The starting design is a 66-residue helical minibinder that rests its second and third helices against the target, a DUF3658 domain-containing protein from an unclassified Acidovorax.

Target sequence: MSRTKTSDFQLHEDIRCVGGESDNQEPDGPLSAGQQARIEALSQRQVAAADDALMSAAAPHWQKVARLVAEVMTSNWPNKPSGIADVYYAQRVDLLVQKGILEAQGDLRRMRFSEVRLAISQKPT

Starting binder: QSLVDYFFNNPDFLEVLLRKARGMSPPEVERLAREFAGNFEASEEDKPKFVKFILYLRRRRRREQQ

Here is the predicted structure of the unmutated complex.
Amino acid sequence: MSRTKTSDFQLHEDIRCVGGESDNQEPDGPLSAGQQARIEALSQRQVAAADDALMSAAAPHWQKVARLVAEVMTSNWPNKPSGIADVYYAQRVDLLVQKGILEAQGDLRRMRFSEVRLAISQKPT
Amino acid sequence: QSLVDYFFNNPDFLEVLLRKARGMSPPEVERLAREFAGNFEASEEDKPKFVKFILYLRRRRRREQQ
Repeated sequence: MSRTKTSDFQLHEDIRCVGGESDNQEPDGPLSAGQQARIEALSQRQVAAADDALMSAAAPHWQKVARLVAEVMTSNWPNKPSGIADVYYAQRVDLLVQKGILEAQGDLRRMRFSEVRLAISQKPT
Repeated sequence: QSLVDYFFNNPDFLEVLLRKARGMSPPEVERLAREFAGNFEASEEDKPKFVKFILYLRRRRRREQQ
């Protein structure tokens, strides 16, 4: 942990300047006012596209929610909105779990410390 | 949270970003990294720093795989 951080630290010090919060399992967010405004401006089509992207990237095996969110945020899919925070996608994951599309373990308010998989009825192949 | 704090608290995002960047040209990596940083309201000053960091880590990983 510290050796890897130290190695990367020397080459890109501007990026790793804050270190006081690394051990805490804090909840996701909060969203800034600007981030919240962008989420509130999403069309129904954009919301559905984000849900479809999450369902398409989800796997039948357990996967960290943060990894699933990262996959969706870094991929191209139709009607992808720009400037949308990771917390929004984690909120949609929670909704997909509530609908029974995904199964979850751990605290979904903490995407780095929770996992999901496709529910049995939703597993393709 | 700042983008720096995000990386230290979310290593899965960095791993996914680097995996996808491995098959990309440098301009494609820049576009991906800028888009990602924009999702976190990164300043225009911080976006190029993030791009440099991703390109550095991608180059380092390519050397380690040779």

Binder residues F13, V16, F36 and F40 cover a largely nonpolar helical surface around target A70 and M73. Around them, binder D12, E35 and E41 pair with basic target residues, while binder R19 and K20 pair with target E71. Every structure here is predicted, and every binding outcome is inferred from those structures rather than measured. Each variant is made from the best design so far, the parent.

## F to M at position 13

In helix 2, F13 lies against target A66, V69, A70, M73, D86 and M111. Introduced into the parent, F to M produces a predicted gain in binding, and the mutation is carried forward. The pose shifts, and methionine keeps target V69, A70 and D86. A slimmer, flexible side chain may let the helix settle more comfortably.

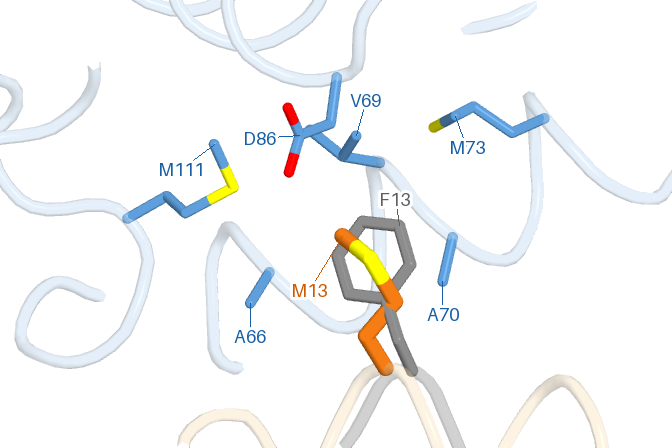
F to M at position 13 near target A70, M73 and D86, with the old side chain gray, the new one orange and target residues blue. The close-ups each come from a single predicted structure, whose polar contacts are dashed; some don't hold up in repeat predictions, and the text doesn't count them.

## V to A at position 16

One turn along, V16 touches target R67, A70 and E71. The predicted effect of V to A on binding is negative. Alanine reaches only target A70, and binder K20 loses its salt bridge to target E71 and hydrogen bond to T74. Valine's bulk probably steadies this stretch.

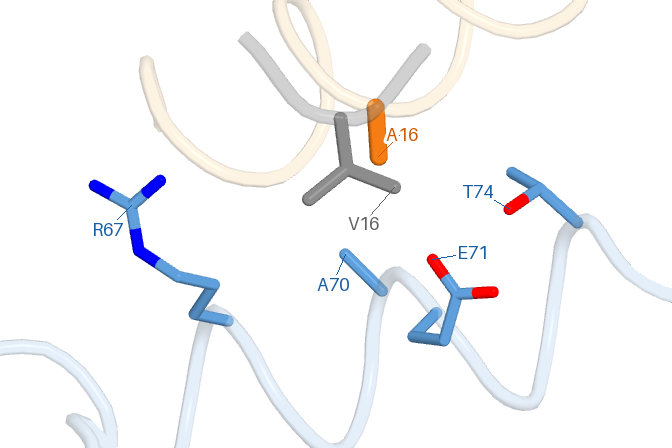
V to A at position 16, with target R67, A70, E71 and T74.

## E to K at position 41

The binder's loop residue E41 hydrogen-bonds to target S32 and the backbone of Q35. Of the parent and the lysine variant, the better predicted binder is the parent, by far. Lysine still touches both residues but makes neither hydrogen bond, and its charge is probably unwelcome near target R38.

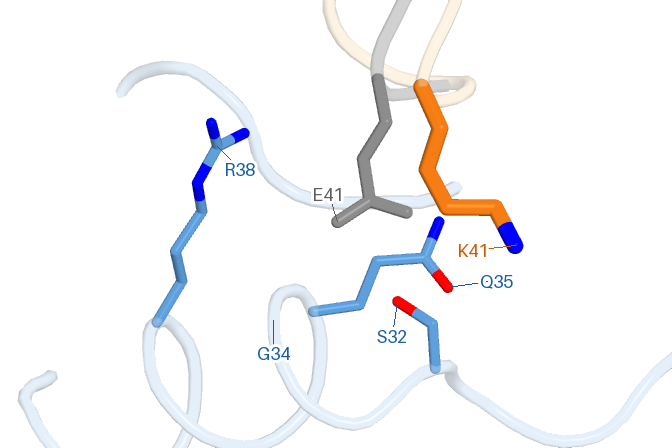
E to K at position 41, with target S32, Q35 and R38.

## V to K at position 16

Lysine replaces the valine nestled against target R67, A70 and E71. The mutation produces a large loss in predicted binding, and the variant cannot be placed reliably on the target. A long, positive side chain likely fits poorly in this small space beside target R67.

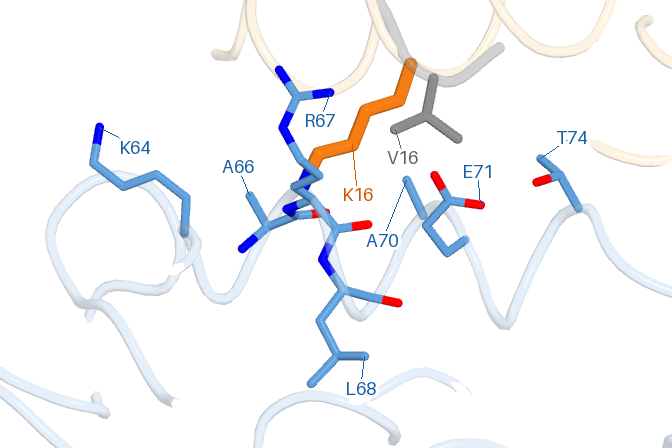
V to K at position 16, overlaid on the parent's pose, with target R67, A70 and E71.

## E to K at position 15

E15, in binder helix 2, only grazes target R67. Reversing its charge has a negative effect on predicted binding. Lysine finds no lasting contact, and binder V16 loses its packing against target R67. The glutamate may offer that arginine a useful attraction even without a salt bridge.

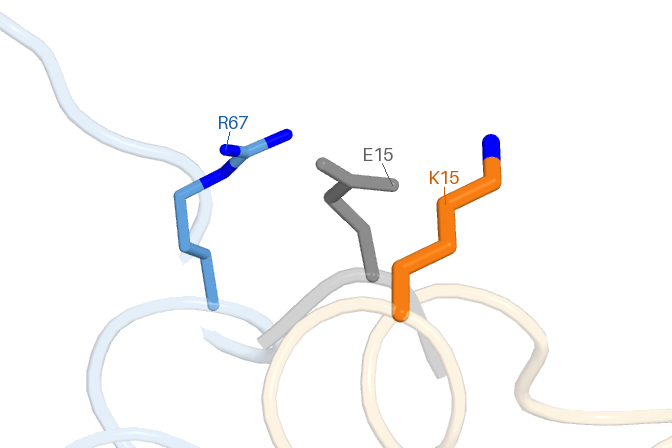
E to K at position 15, with target R67.

## D to G at position 12

Early in helix 2, D12 forms salt bridges with target K64 and R67. Between parent and glycine variant, the parent is expected to bind better. Glycine merely brushes target R67. Losing both bridges is the likely cost, and glycine may also loosen the helix.

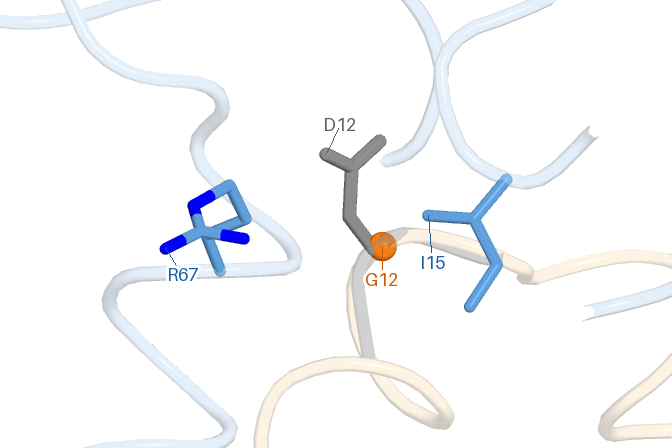
D to G at position 12, with the parent overlaid on the new pose beside target I15 and R67.

## N to M at position 39

In helix 3, N39 sits against target M73, G83 and I84, hydrogen-bonding to the backbone of the last two. N to M produces a loss in computed binding. Methionine keeps the packing, and its backbone bonds to target Q35, but its side chain cannot replace the amide's hydrogen bonds, which probably explains the loss.

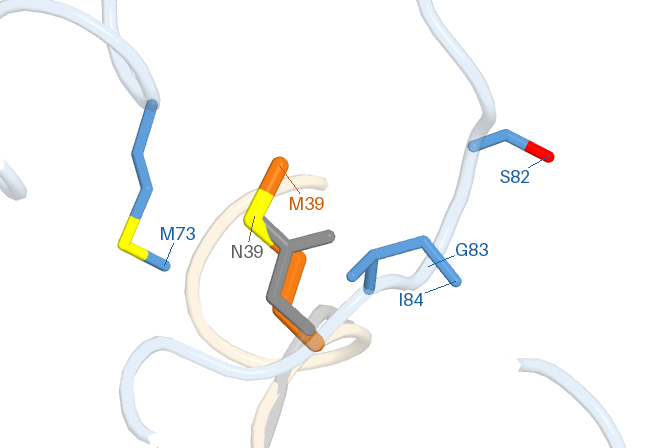
N to M at position 39, with target M73, G83 and I84.

## F to I at position 40

Next along, F40 contacts target M73 and D86. The modelled effect of F to I on binding is negative. Isoleucine loses both contacts and only skims target Q35, suggesting that the shorter, branched side chain lacks the necessary reach.

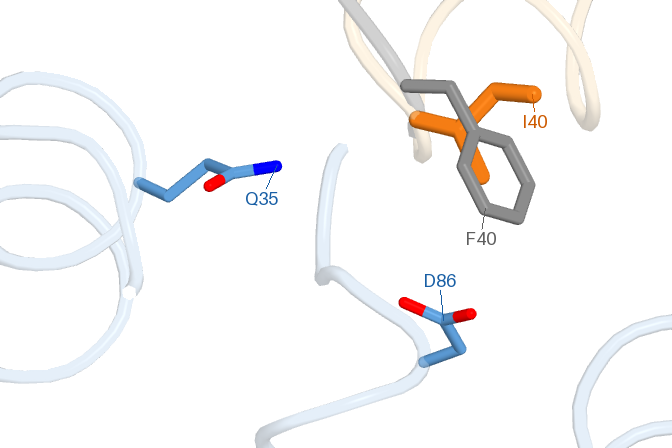
F to I at position 40, with the parent overlaid on the new pose beside target Q35 and D86.

## Y to Q at position 6

From helix 1, Y6 hydrogen-bonds to target D86. Of the parent and the glutamine variant, neither is predicted to bind better, so the parent stays. Glutamine makes no persistent target contact, which suggests the hydrogen bond contributes little in this parent.

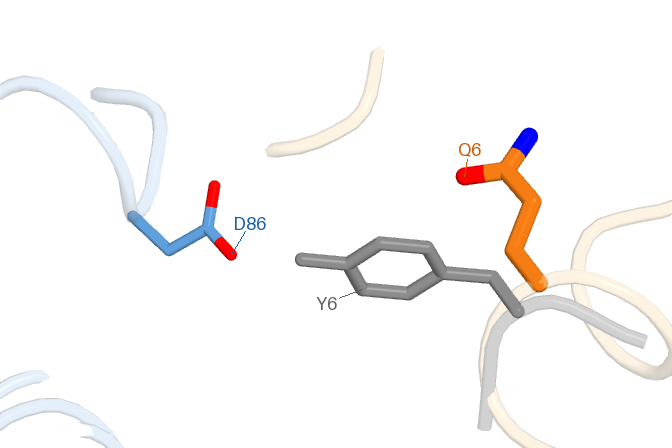
Y to Q at position 6, with target D86.

## M to W at position 13

Binder M13 rests on target V69, A70 and D86. Introducing tryptophan produces a large predicted loss in binding. The pose shifts, with the ring against target A70 and M73 and away from V69 and D86. Since methionine also outperforms phenylalanine, this site seems to accommodate rigid aromatic bulk poorly.

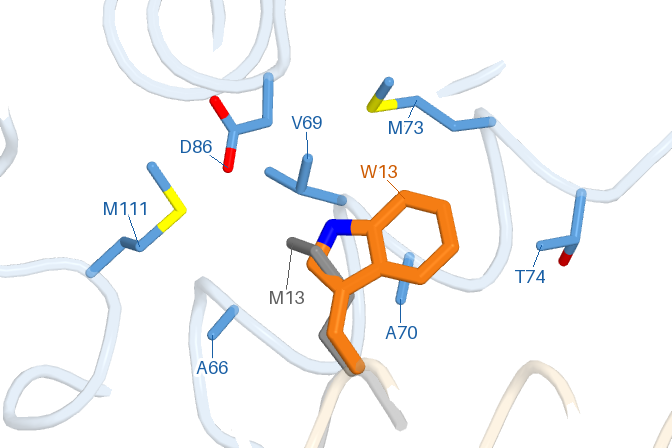
M to W at position 13, with target V69, A70, M73 and D86.

## E to T at position 41

Threonine replaces the glutamate that bonds to target S32 and Q35. The predicted effect on binding is neutral, and the parent is kept. Threonine holds no steady contact, so those hydrogen bonds look dispensable. That points to positive charge as the likelier problem with lysine here.

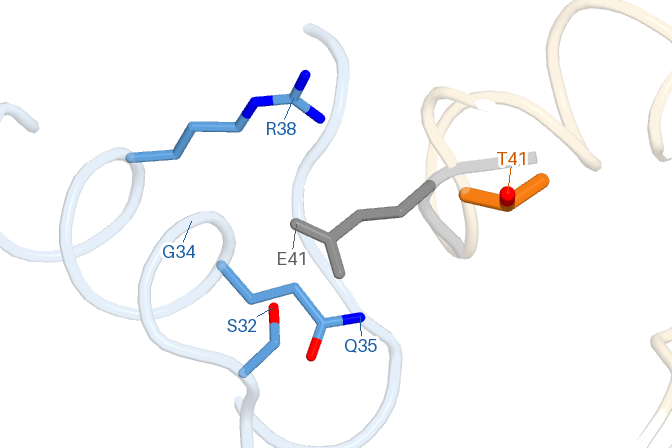
E to T at position 41, with target S32, Q35 and R38.

## L to A at position 17

L17, in binder helix 2, makes only glancing contact with target T74. Compared with the alanine variant, the parent is much the better predicted binder. Alanine grazes the same residue, so the contacts do not explain the result. Leucine may instead support the binder's own core.

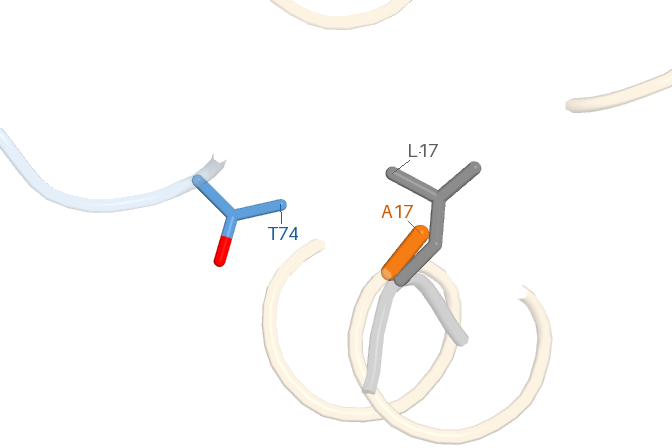
L to A at position 17, with target T74.

## G to P at position 38

In helix 3, G38 scarcely reaches target G83. G to P produces a large loss in modelled binding. Proline presses against target G83, I84 and A85, but the pose shifts, and binder N39 loses its packing on target M73 and G83 and its hydrogen bond to G83. Proline probably distorts the helix and displaces its neighbour.

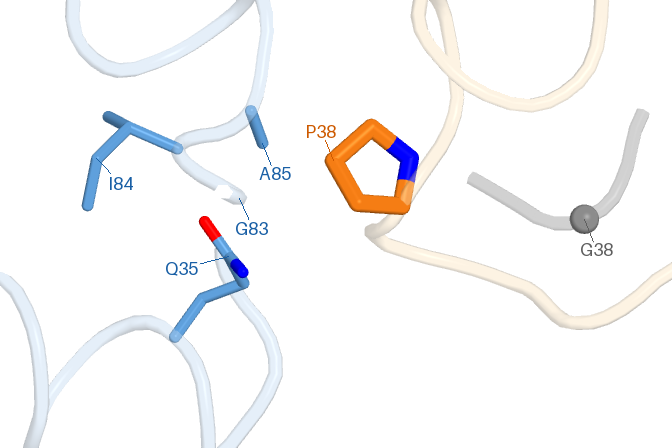
G to P at position 38, with the parent overlaid on the new pose beside target G83, I84 and A85.

## K to H at position 20

K20, in binder helix 2, forms a salt bridge with target E71 and hydrogen-bonds to that residue's backbone and to target T74. The computed effect of K to H on binding is negative. Histidine still bonds to both and touches target S75, but the salt bridge is gone. A mostly neutral ring seems a poor substitute for lysine's charge.

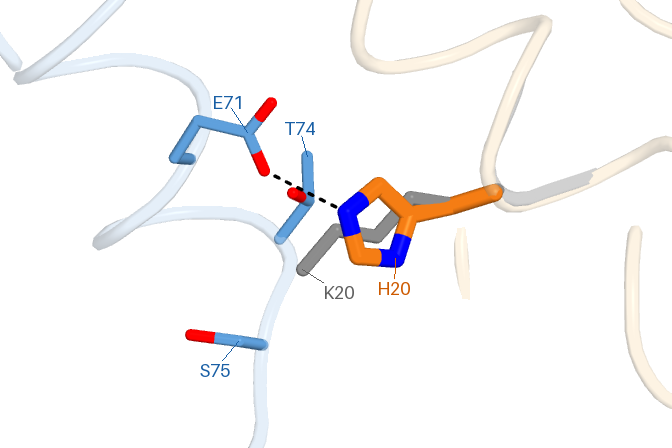
K to H at position 20, with the parent overlaid on the new pose beside target E71, T74 and S75.

## E to D at position 41

This mutation shortens the acid that contacts target S32 and Q35. Neither parent nor variant is expected to bind better, and glutamate stays. Aspartate keeps the bond to target S32 and trades the Q35 contacts for a salt bridge with R38, apparently an even exchange.

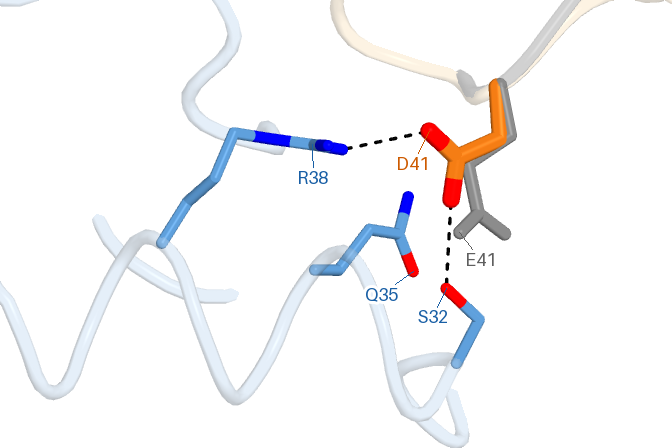
E to D at position 41, with the parent overlaid on the new pose beside target S32, Q35 and R38.

## E to V at position 15

Valine replaces the glutamate that lightly touches target R67. The mutation produces a predicted loss in binding. Valine touches the arginine just as lightly, so contacts offer little explanation. Both replacements here remove a negative charge, consistent with a longer-range attraction to the target.

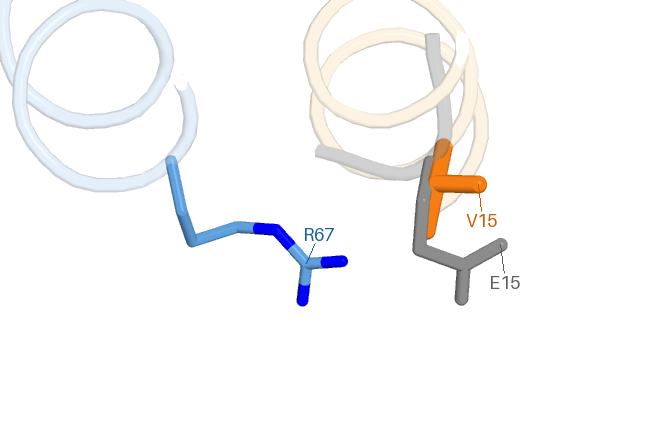
E to V at position 15, with target R67.

## K to M at position 20

Methionine is similar in length to the lysine that bonds to target E71 and T74, but uncharged. Its predicted effect on binding is strongly negative, and no dependable pose emerges. Histidine, which keeps hydrogen bonds, costs less, so both charge and hydrogen bonding probably count here.

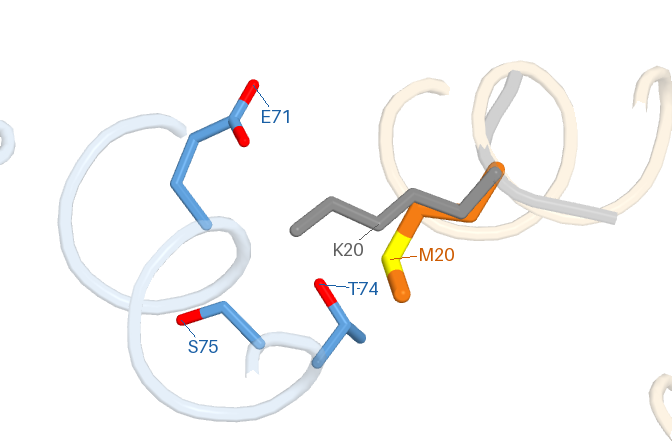
K to M at position 20, overlaid on the parent's pose, with target E71, T74 and S75.

## F to L at position 36

In helix 3, F36 lies on target M73 and T74. Of the parent and the leucine variant, the better predicted binder is the variant, which becomes the parent. Leucine keeps both contacts, while binder Y6 regains packing against target D86 and binder E35 recovers its salt bridge to target K80. The smaller side chain may let the surrounding surfaces meet more closely.

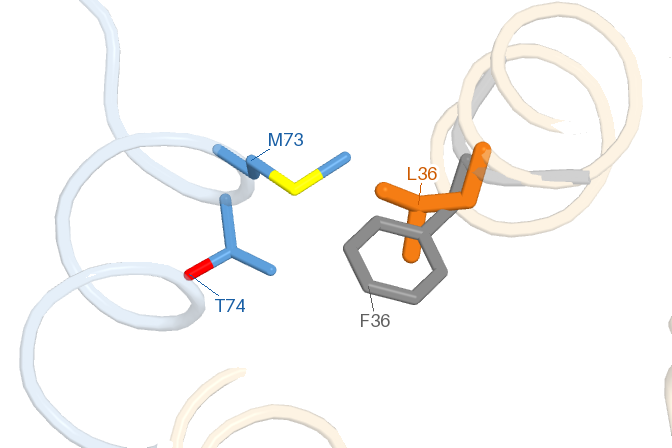
F to L at position 36, with the earlier binder overlaid on the new pose beside target M73 and T74.

## Y to H at position 6

Binder Y6 now both leans on and hydrogen-bonds to target D86. The predicted effect of Y to H on binding is negative. Histidine keeps the bond but loses the packing, and the pose shifts. Glutamine is tolerated in the earlier parent, which lacks that packing, so tyrosine's value may depend on the pose.

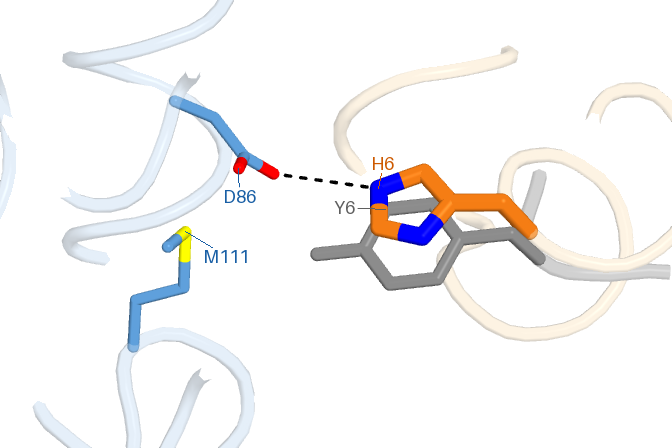
Y to H at position 6, with target D86 and M111.

## What the target wants

The best design carries F to M at position 13 and F to L at position 36, and is predicted to bind far better than the start, with a confidently modelled interface.

Final binder: QSLVDYFFNNPDMLEVLLRKARGMSPPEVERLARELAGNFEASEEDKPKFVKFILYLRRRRRREQQ

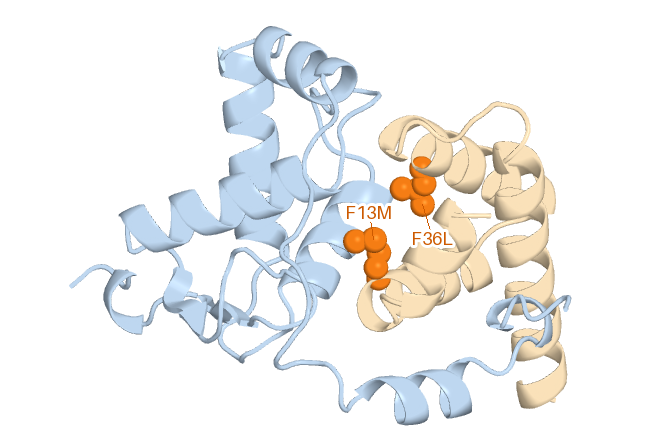
The final complex, with the target pale blue, the binder pale orange and the mutated side chains at positions 13 and 36 as orange spheres.

The predictions favor moderately sized nonpolar side chains over target A70, M73 and T74: methionine at binder position 13, valine at 16 and leucine at 36. Aromatics do less well at 13 and 36, although position 40 prefers phenylalanine to isoleucine. Around this patch, they favor lysine at 20 for target E71 and T74, asparagine at 39 for the target backbone at G83 and I84, and acids at 12 and 15 near target R67. Leucine at 17 is worth keeping despite its minimal contact, as is tyrosine at 6 in the final pose, while position 41 accepts either acid or threonine.

The changes to avoid most, by prediction, are tryptophan at 13, lysine at 16 or 41, alanine at 17, methionine at 20 and proline at 38.